# Side-chain swaps in an antibody Fv against a response regulator receiver domain

Target, a receiver domain from Gammaproteobacteria: MIKVLLVDDHELVRTGIRRILQDVKGFSVIGEVCSGEEAVQFCRKEEPDVVLMDIQMPGIGGLEATKRIIRYSPDVKIIVLTVHSEDPIPTKVMQIGAAGYLTKSAGPEEMINAVRAVNAT

Starting antibody Fv: VH: QVQLKESGPGLVAPSQSLSITCTVSGFSLTRFHANWVRQPPEKGLEWLGMILANGDLQYNSALKSRLSITKDNSKSQVFLKMNSLQTDDTARYYCAMSDKRGDSEYWGQGTLVTVSA VL: NIMMTQSPSSLAVSAGEKVTMSCKSSQSLYQKYMLKNLLAWYQQKPGQSPKLLIYWASTRASGVPDRFTGSGSGTDFTLTINSVQTEDLAVYYCHQNYNGHTFGGGTKLEIK

Folding the sequences together gives this model.
């Protein structure tokens, strides 16, 4: 059972992702939060296996949240979600310590595969 | 101070089952993947299977019908069971732990299992 | 079912020489969601358990000397030892965890 945290400030995006994952055997969405700050606090109390982290959010944003979570909870795997697919953006995201990278245009199968790949390695 | 120690039967008759216990100290099995790897005398390494930190299982497809991997997180123990042993199952059996980044950084010293009449 | 082929099966060099060895996979090990090649190298000295040297094709594990360099991508990978030391006598295995887990057959390094 892969424990997943969804982090995105757009309710419709979070609902879409939850619907993709909720019917997949072996997945459990254990939380949904709307900000980087909330994601950091969630990970201090709970330990998800995988975090789907939107970059573009108000406040500290997804990249700073990723840095903070990895510093305090290095076993948490973070997949960053973004609209950008071209270098140097994916490389910079991975340099911060994200475990994976996925564009928001990815279909349901790609999202499921990304979560499984990151969790298994 | 992570330590892994395999404990097994040493000698097993053909057609019998093998049970090996890996006892782990220094970390929690809820945060690491536990791998079983064997090495026949003077031969290479063969991955047998893995129980993930979350309890999910993966097996070497060639051996899957004969393998069962379980763990007890509270006792820090990982178990390998292998059925229908034959002489070519003679090997040193290792447990190894990979962190959630997938690298097997922690290895036991292995336990020799000899399959002989 | 990813097959891993290592070459040569054995080699012997003098201390101080540069050594390269090859590992080839039957399919790409590049995980596009992780931006990593899921290939590792292990060293096994005589009478010892395997030791992780390199992961993600080119990242040295903690405590591994910088004379060990991993390179390559996709299906073709190389381990290089830039100035072989006598303690490097070992069998070297590549390993993939892209889909399932597979070790290569090993390359035995001897020191002349």
């Amino acid at each position: 059972m892969i424990k997943v945290l969804l982090v995105d400030d757009h309710e419709l995006v979070r609902t879409g992702i939850r619907r993709i994952l909720q019917d997949v055997k072996g997945f459990s969405v254990i939380g949904e939060v709307c900000s980087g700050e909330e994601a950091v606090q969630f990970c201090r109390k709970e330990e998800p296996d995988v975090v789907l982290m939107d970059i573009q959010m108000p406040g500290i944003g997804g990249l700073e949240a990723t840095k903070r979570i990895i510093r305090y909870s290095p076993d948490v795997k973070i997949i960053v979600l973004t609209v950008h697919s071209e270098d140097p953006i994916p490389t910079k995201v991975m340099q911060i310590g994200a475990a994976g990278y996925l564009t928001k245009s990815a279909g349901p199968e790609e999202m499921i595969n990304a979560v499984r790949a990151v969790n298994a390695t | 101070q992570v330590q892994l120690k395999e404990s097994g039967p040493g000698l097993v008759a053909p057609s019998q089952s093998l049970s090996i216990t890996c006892t782990v100290s220094g970390f929690s099995l809820t945060r690491f993947h536990a791998n079983w790897v064997r090495q026949p005398p003077e031969k290479g390494l063969e991955w047998l299977g893995m129980i993930l930190a979350n309890g999910d299982l993966q097996y070497n497809s060639a051996l899957k019908s004969r393998l069962s991997i379980t763990k007890d997180n509270s006792k820090s123990q990982v178990f390998l069971k292998m059925n229908s042993l034959q002489t070519d199952d003679t090997a040193r059996y290792y447990c190894a732990m990979s962190d959630k980044r997938g690298d097997s950084e922690y290895w036991g010293q292995g336990t020799l299992v000899t399959v002989s009449a | 079912n990813i097959m891993m082929t290592q070459s040569p099966s054995s080699l012997a060099v003098s201390a101080g020489e540069k050594v390269t060895m090859s590992c080839k996979s039957s399919q790409s090990l590049y995980q596009k969601y992780m931006l990593k090649n899921l290939l590792a190298w292990y060293q096994q000295k005589p009478g010892q358990s395997p030791k992780l040297l390199i992961y993600w094709a080119s990242t040295r594990a903690s405590g591994v000397p910088d004379r060990f360099t991993g390179s390559g991508s996709g299906t073709d990978f190389t381990l290089t030892i830039n100035s072989v030391q006598t303690e490097d006598l070992a069998v070297y295995y590549c390993h993939q965890n892209y889909n399932g887990h597979t070790f290569g057959g090993g390359t035995k390094l001897e020191i002349k």

Binder residues carry H: or L: for the heavy or light chain, and unprefixed residues are the target's. Numbering runs sequentially along each chain. All structures and outcomes here are computed from models of the interface, not measured.

The site has two parts. The heavy chain meets the target's N-terminal M1 and the region around D75 and K77, while CDR-L1 lies across Y101, L102 and the helical residues P90, M94 and E110 to V118. Each trial is made on the baseline, meaning the best design so far, and compared with it.

## The N-terminus, the D75 loop and CDR-L1

Trial 1 combines H:N54H with L:M34R and scores far below the baseline. H:N54 originally hydrogen-bonds to the M1 backbone, and L:M34 rests against V118 and T121. The variant has no reliable pose, so its contacts are unknown. A ring may disrupt the hydrogen bond, or a charge may sit poorly where methionine packed.

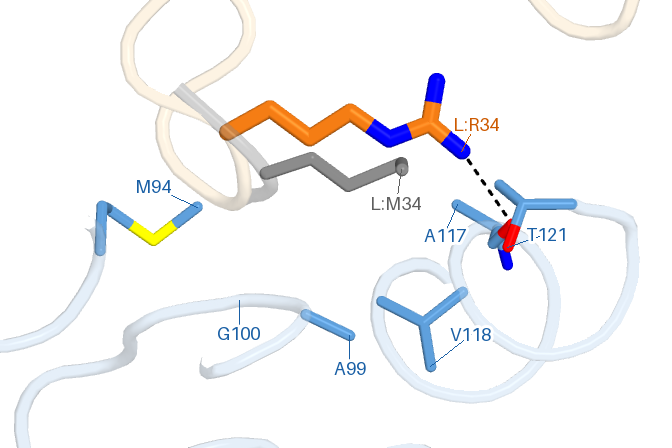
L:M34R near V118 and T121, with the old side chain gray, the new one orange and target residues blue. These views use one predicted model apiece and draw its polar contacts as dashes; the text goes by what most predictions agree on, which may be fewer bonds.

In trial 2, H:R31N with L:L35Y, predicted affinity decreases. H:R31 forms a salt bridge with D75, which the short, neutral asparagine only grazes. Tyrosine at L:35 keeps leucine's contact with P90 but trades M94 for Y101. Losing either the charge pair or the hydrophobic fit against M94 could explain the drop.

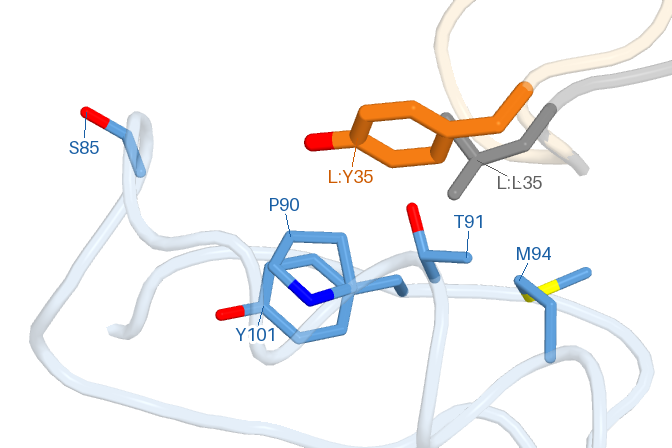
L:L35Y with target residues including P90, M94 and Y101.

Trial 3 makes H:R31K and H:D56E, and scores level with the baseline, which stays. Lysine preserves the positive charge and the D75 salt bridge. The longer acid at H:56 hydrogen-bonds to N119 instead of the M1 backbone, perhaps an even exchange.

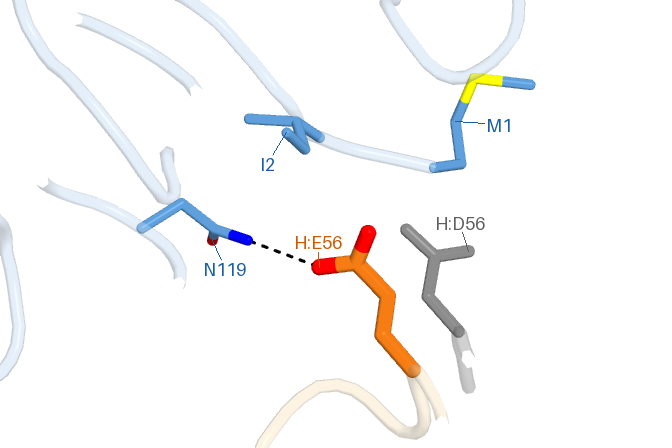
H:D56E with M1, I2 and N119.

## The rim of CDR-H2 and the base of CDR-H3

With H:Q58E and H:S98A, trial 4 is predicted to bind much more weakly. Position H:58 just brushes A120 as either residue, and H:98 has no stable target contact before or after. The contacts leave this loss unexplained.

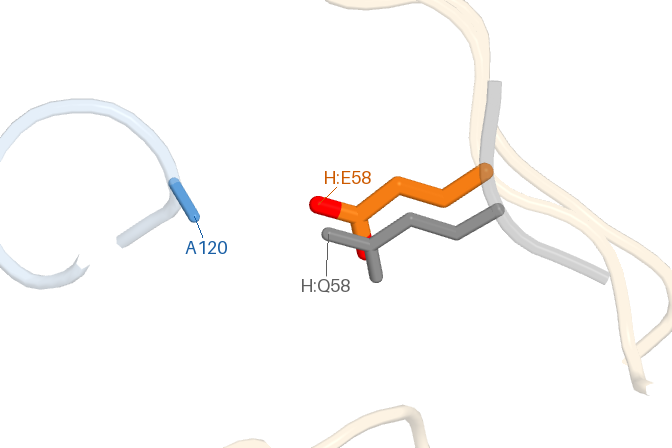
H:Q58E beside A120.

Trial 5 takes H:S98A alone, and predicted affinity increases, making this the new baseline. Neither serine nor alanine holds a contact with the target, so removing the hydroxyl may act indirectly, through the shape of CDR-H3. The result also implicates H:Q58E in the previous loss, possibly through its added negative charge.

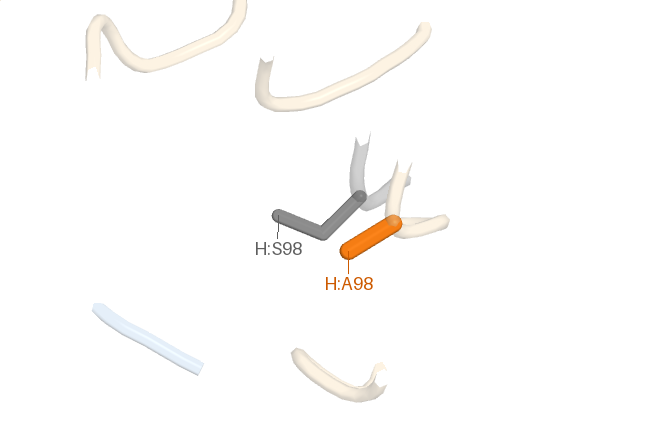
H:S98A, with no target residue close enough to draw.

## CDR-L1 against the C-terminal helix, with CDR-H2

Trial 6 pairs H:L52F with L:Y33D and scores well below the baseline. H:L52 normally leans on N119. L:Y33 makes a backbone-to-backbone hydrogen bond with Y101 and nestles against L102, E110, N113 and A114. The variant yields no dependable pose. Aspartate would strip out the ring and put an acid near E110, though the bulkier H:F52 could also contribute.

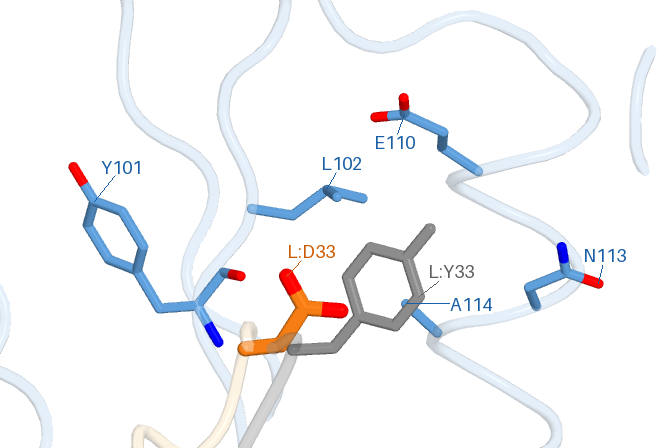
L:Y33D, laid onto the earlier design's pose, with Y101, L102, E110, N113 and A114.

For trial 7 the only swap is L:Y33E, and predicted affinity falls sharply. Again the complex cannot be placed with confidence, and this time a single swap is enough. Glutamate is longer than aspartate but still lacks a broad face for L102 and A114, and it probably repels E110.

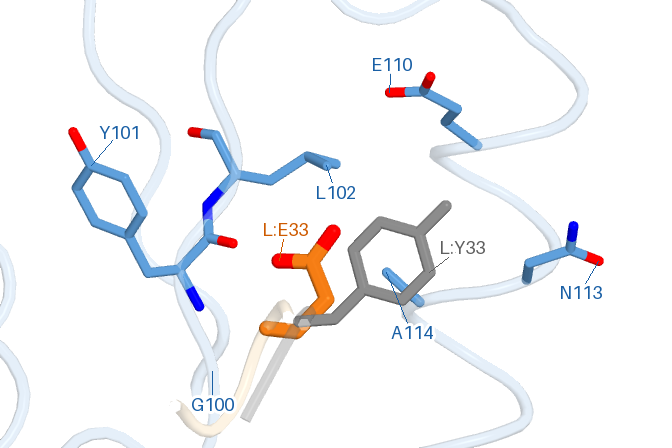
L:Y33E, laid onto the earlier design's pose, near Y101, L102, E110 and A114.

Trial 8, H:D56G plus L:M34Y, scores far lower than the baseline. H:D56 hydrogen-bonds to the M1 backbone in the baseline, and L:M34 touches T121. No trustworthy pose emerges for the variant. Glycine removes the bonding side chain and may loosen the loop, while a rigid tyrosine may not fit where methionine does. The two effects cannot be separated.

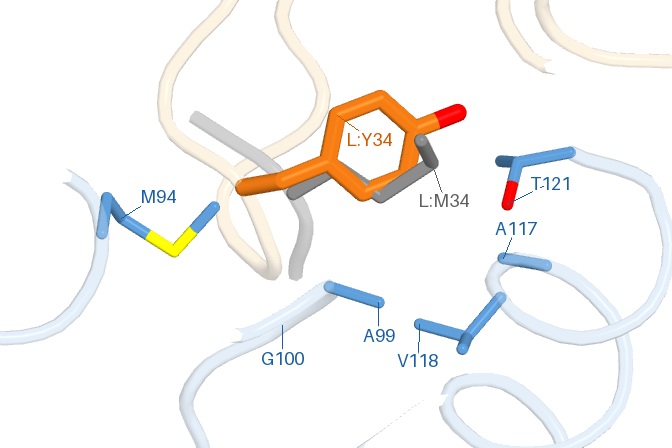
L:M34Y with target residues including M94, V118 and T121.

## CDR-H1 at D75, with CDR-H3

Trial 9 tests H:R31K by itself, and predicted affinity is essentially unchanged, so the swap is not kept. Lysine still lies against D75, although this model lacks the salt bridge. A long, positive side chain of either kind seems adequate.

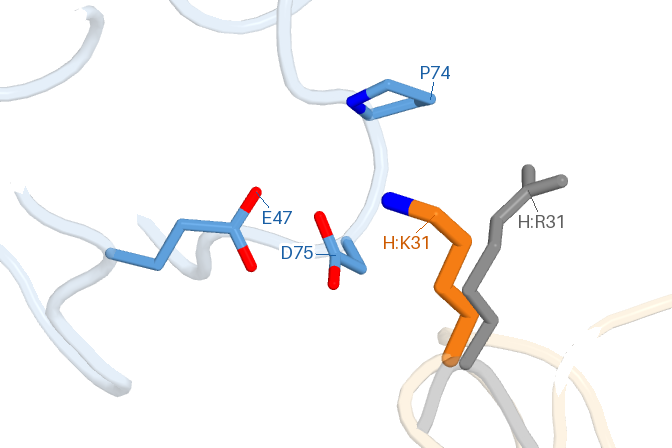
H:R31K with E47, P74 and D75.

Trial 10 joins H:R31K to H:E105D and is predicted to bind more tightly. Both swaps enter the baseline. H:K31 makes the D75 salt bridge here, and H:L52 gains a contact with A120. Neither acid at H:105 steadily touches the target. Since lysine alone made no difference, the shorter acid or the pairing probably supplies the gain, perhaps by adjusting how the heavy chain sits.

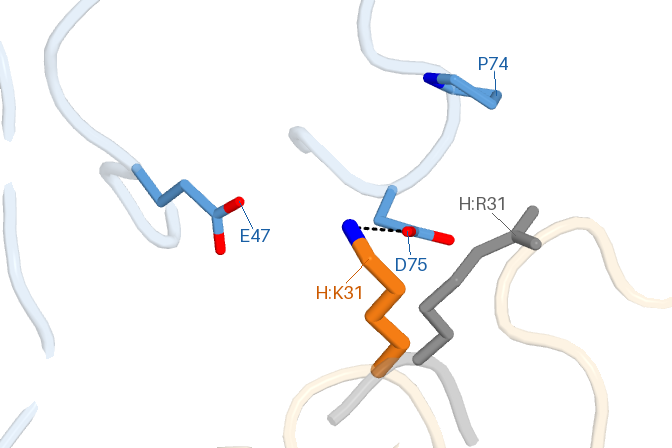
H:R31K near E47, P74 and D75.

## Hydrogen bonds and aromatic rings across both chains

In trial 11, H:N54V with L:Y33F, the design scores below the baseline. Phenylalanine retains tyrosine's packing and its backbone bond to Y101. Valine, however, loses asparagine's hydrogen bond to M1 and only skims M1, I2, D49 and N119. Also lost are the H:D56 bond to M1, the H:H33 bond to the T121 backbone and H:L52's packing on N119. That pattern points toward H:N54V, though neither swap is tested alone.

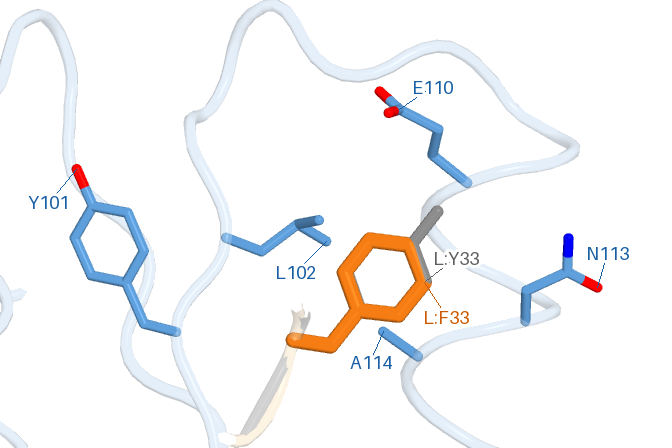
L:Y33F with Y101, L102, E110, N113 and A114.

Trial 12 introduces H:F32Y and L:Y30F, with no appreciable change in predicted affinity, and the baseline stands. One ring gains a hydroxyl and the other loses one. Neither has a lasting target contact in either form, which fits the flat result.

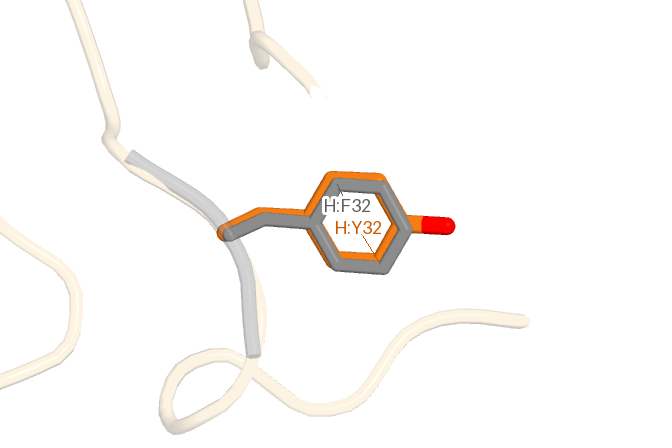
H:F32Y, with no target residue in drawing range.

The swaps in trial 13 are H:L52Y and H:K100Y, and predicted affinity drops steeply. Tyrosine at H:52 keeps A120 but lets go of N119. At H:100, lysine lies against D75, whereas tyrosine finds no stable partner. The acidic loop likely prefers a flexible positive side chain, and H:52 may have little room for a ring.

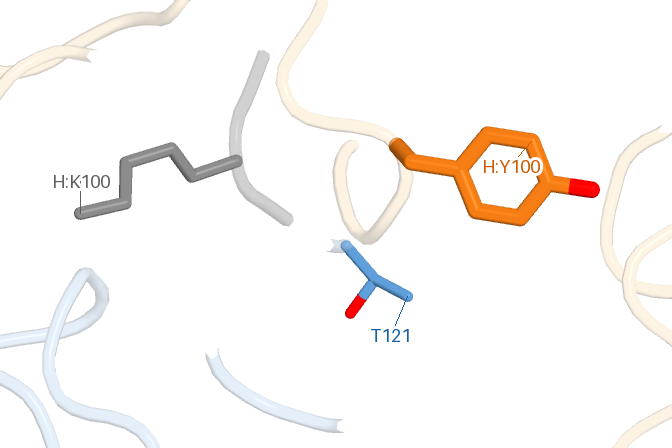
H:K100Y and T121, with the old binder laid onto the new pose.

## The P90 and M94 patch, CDR-H3 and CDR-L3

Trial 14, L:L35M, scores about the same as the baseline and is not carried forward. Methionine covers P90 and M94 just as leucine does, suggesting that either medium-sized hydrophobic side chain suits this patch.

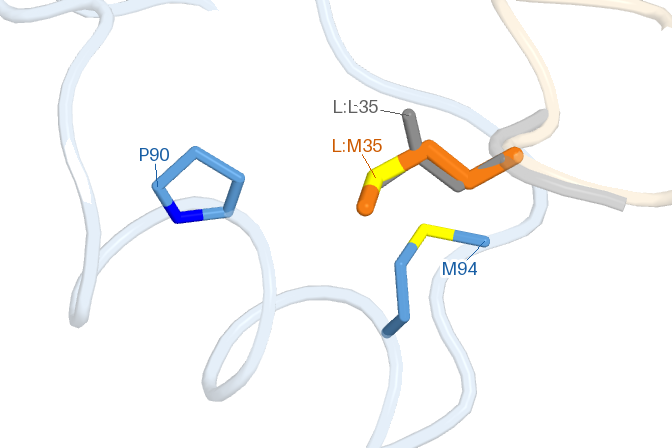
L:L35M against P90 and M94.

Trial 15 brings H:D99N and L:G100L, and scores above the baseline, which it replaces. Neither position makes a steady target contact before or after, so the contacts offer no explanation. Removing a negative charge from CDR-H3 or restricting the flexibility of CDR-L3 might help, but neither swap can be credited individually.

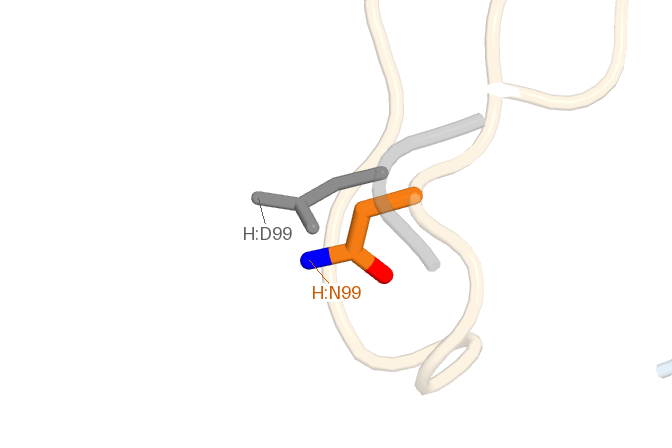
H:D99N, with no target residue near enough to show.

## CDR-H2 at M1 and D49, with CDR-L3

Trial 16 combines H:N54K and L:N97Q, and is predicted to bind far more weakly. Lysine forms a salt bridge with D49, but gives up the M1 hydrogen bond and comes close to the like-charged K3. H:D56 also loses its M1 bond, and H:L52 slips off N119. L:97 only grazes T121 either way. The likelier cause is H:N54K, whose new salt bridge seems not to repay the disrupted network around it.

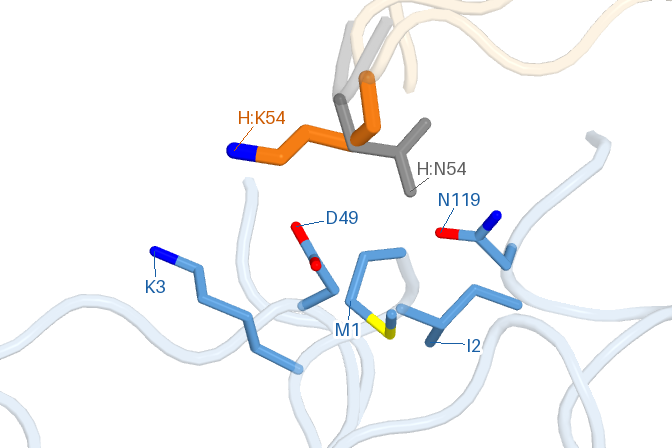
H:N54K among M1, I2, K3, D49 and N119.

## What the target wants from a binder

The best design comes from trial 15 and carries H:R31K, H:S98A, H:D99N, H:E105D and L:G100L. It scores far above the starting antibody, and its interface is predicted with confidence.

Final Fv: VH: QVQLKESGPGLVAPSQSLSITCTVSGFSLTKFHANWVRQPPEKGLEWLGMILANGDLQYNSALKSRLSITKDNSKSQVFLKMNSLQTDDTARYYCAMANKRGDSDYWGQGTLVTVSA VL: NIMMTQSPSSLAVSAGEKVTMSCKSSQSLYQKYMLKNLLAWYQQKPGQSPKLLIYWASTRASGVPDRFTGSGSGTDFTLTINSVQTEDLAVYYCHQNYNLHTFGGGTKLEIK

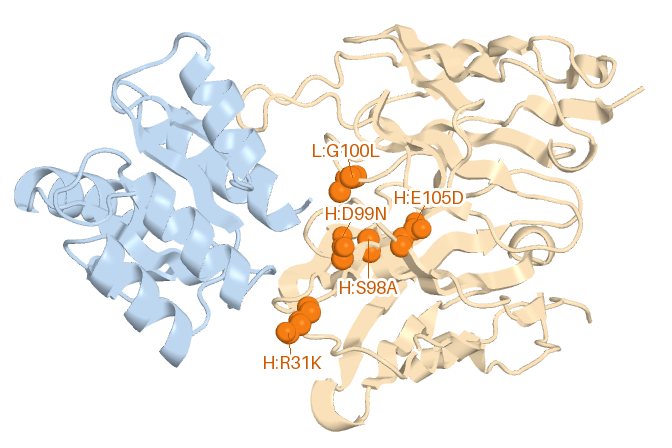
The whole final complex, with the target pale blue, the binder pale orange and side chains that differ from the start as orange spheres.

The predictions favor an aromatic anchor at L:33, covering L102 and the helix from E110 to A114 while its backbone bonds to Y101. Around it, L:K32 pairs with E110, L:Q31 rests on A117 and L:M34 on T121. The P90 and M94 patch takes leucine or methionine at L:35.

On the heavy chain, they favor long, positive side chains facing D75: arginine or lysine at H:31, and lysine at H:100, which also bonds to K77 through its backbone. Small polar residues, H:N54 and H:D56, hold the M1 backbone, supported by H:L52 on N119 and A120 and by H:H33 bonding to T121.

The clearest thing to avoid is an acid at L:33, and probably at H:58 too. Replacing H:N54, putting rings at H:52 or H:100, or putting arginine or tyrosine at L:34 also accompanies predicted losses, though only in paired swaps. The predicted gains all involve CDR-H3 or CDR-L3 positions without steady target contacts, so the models favor preserving the contact chemistry while tuning the loops behind it.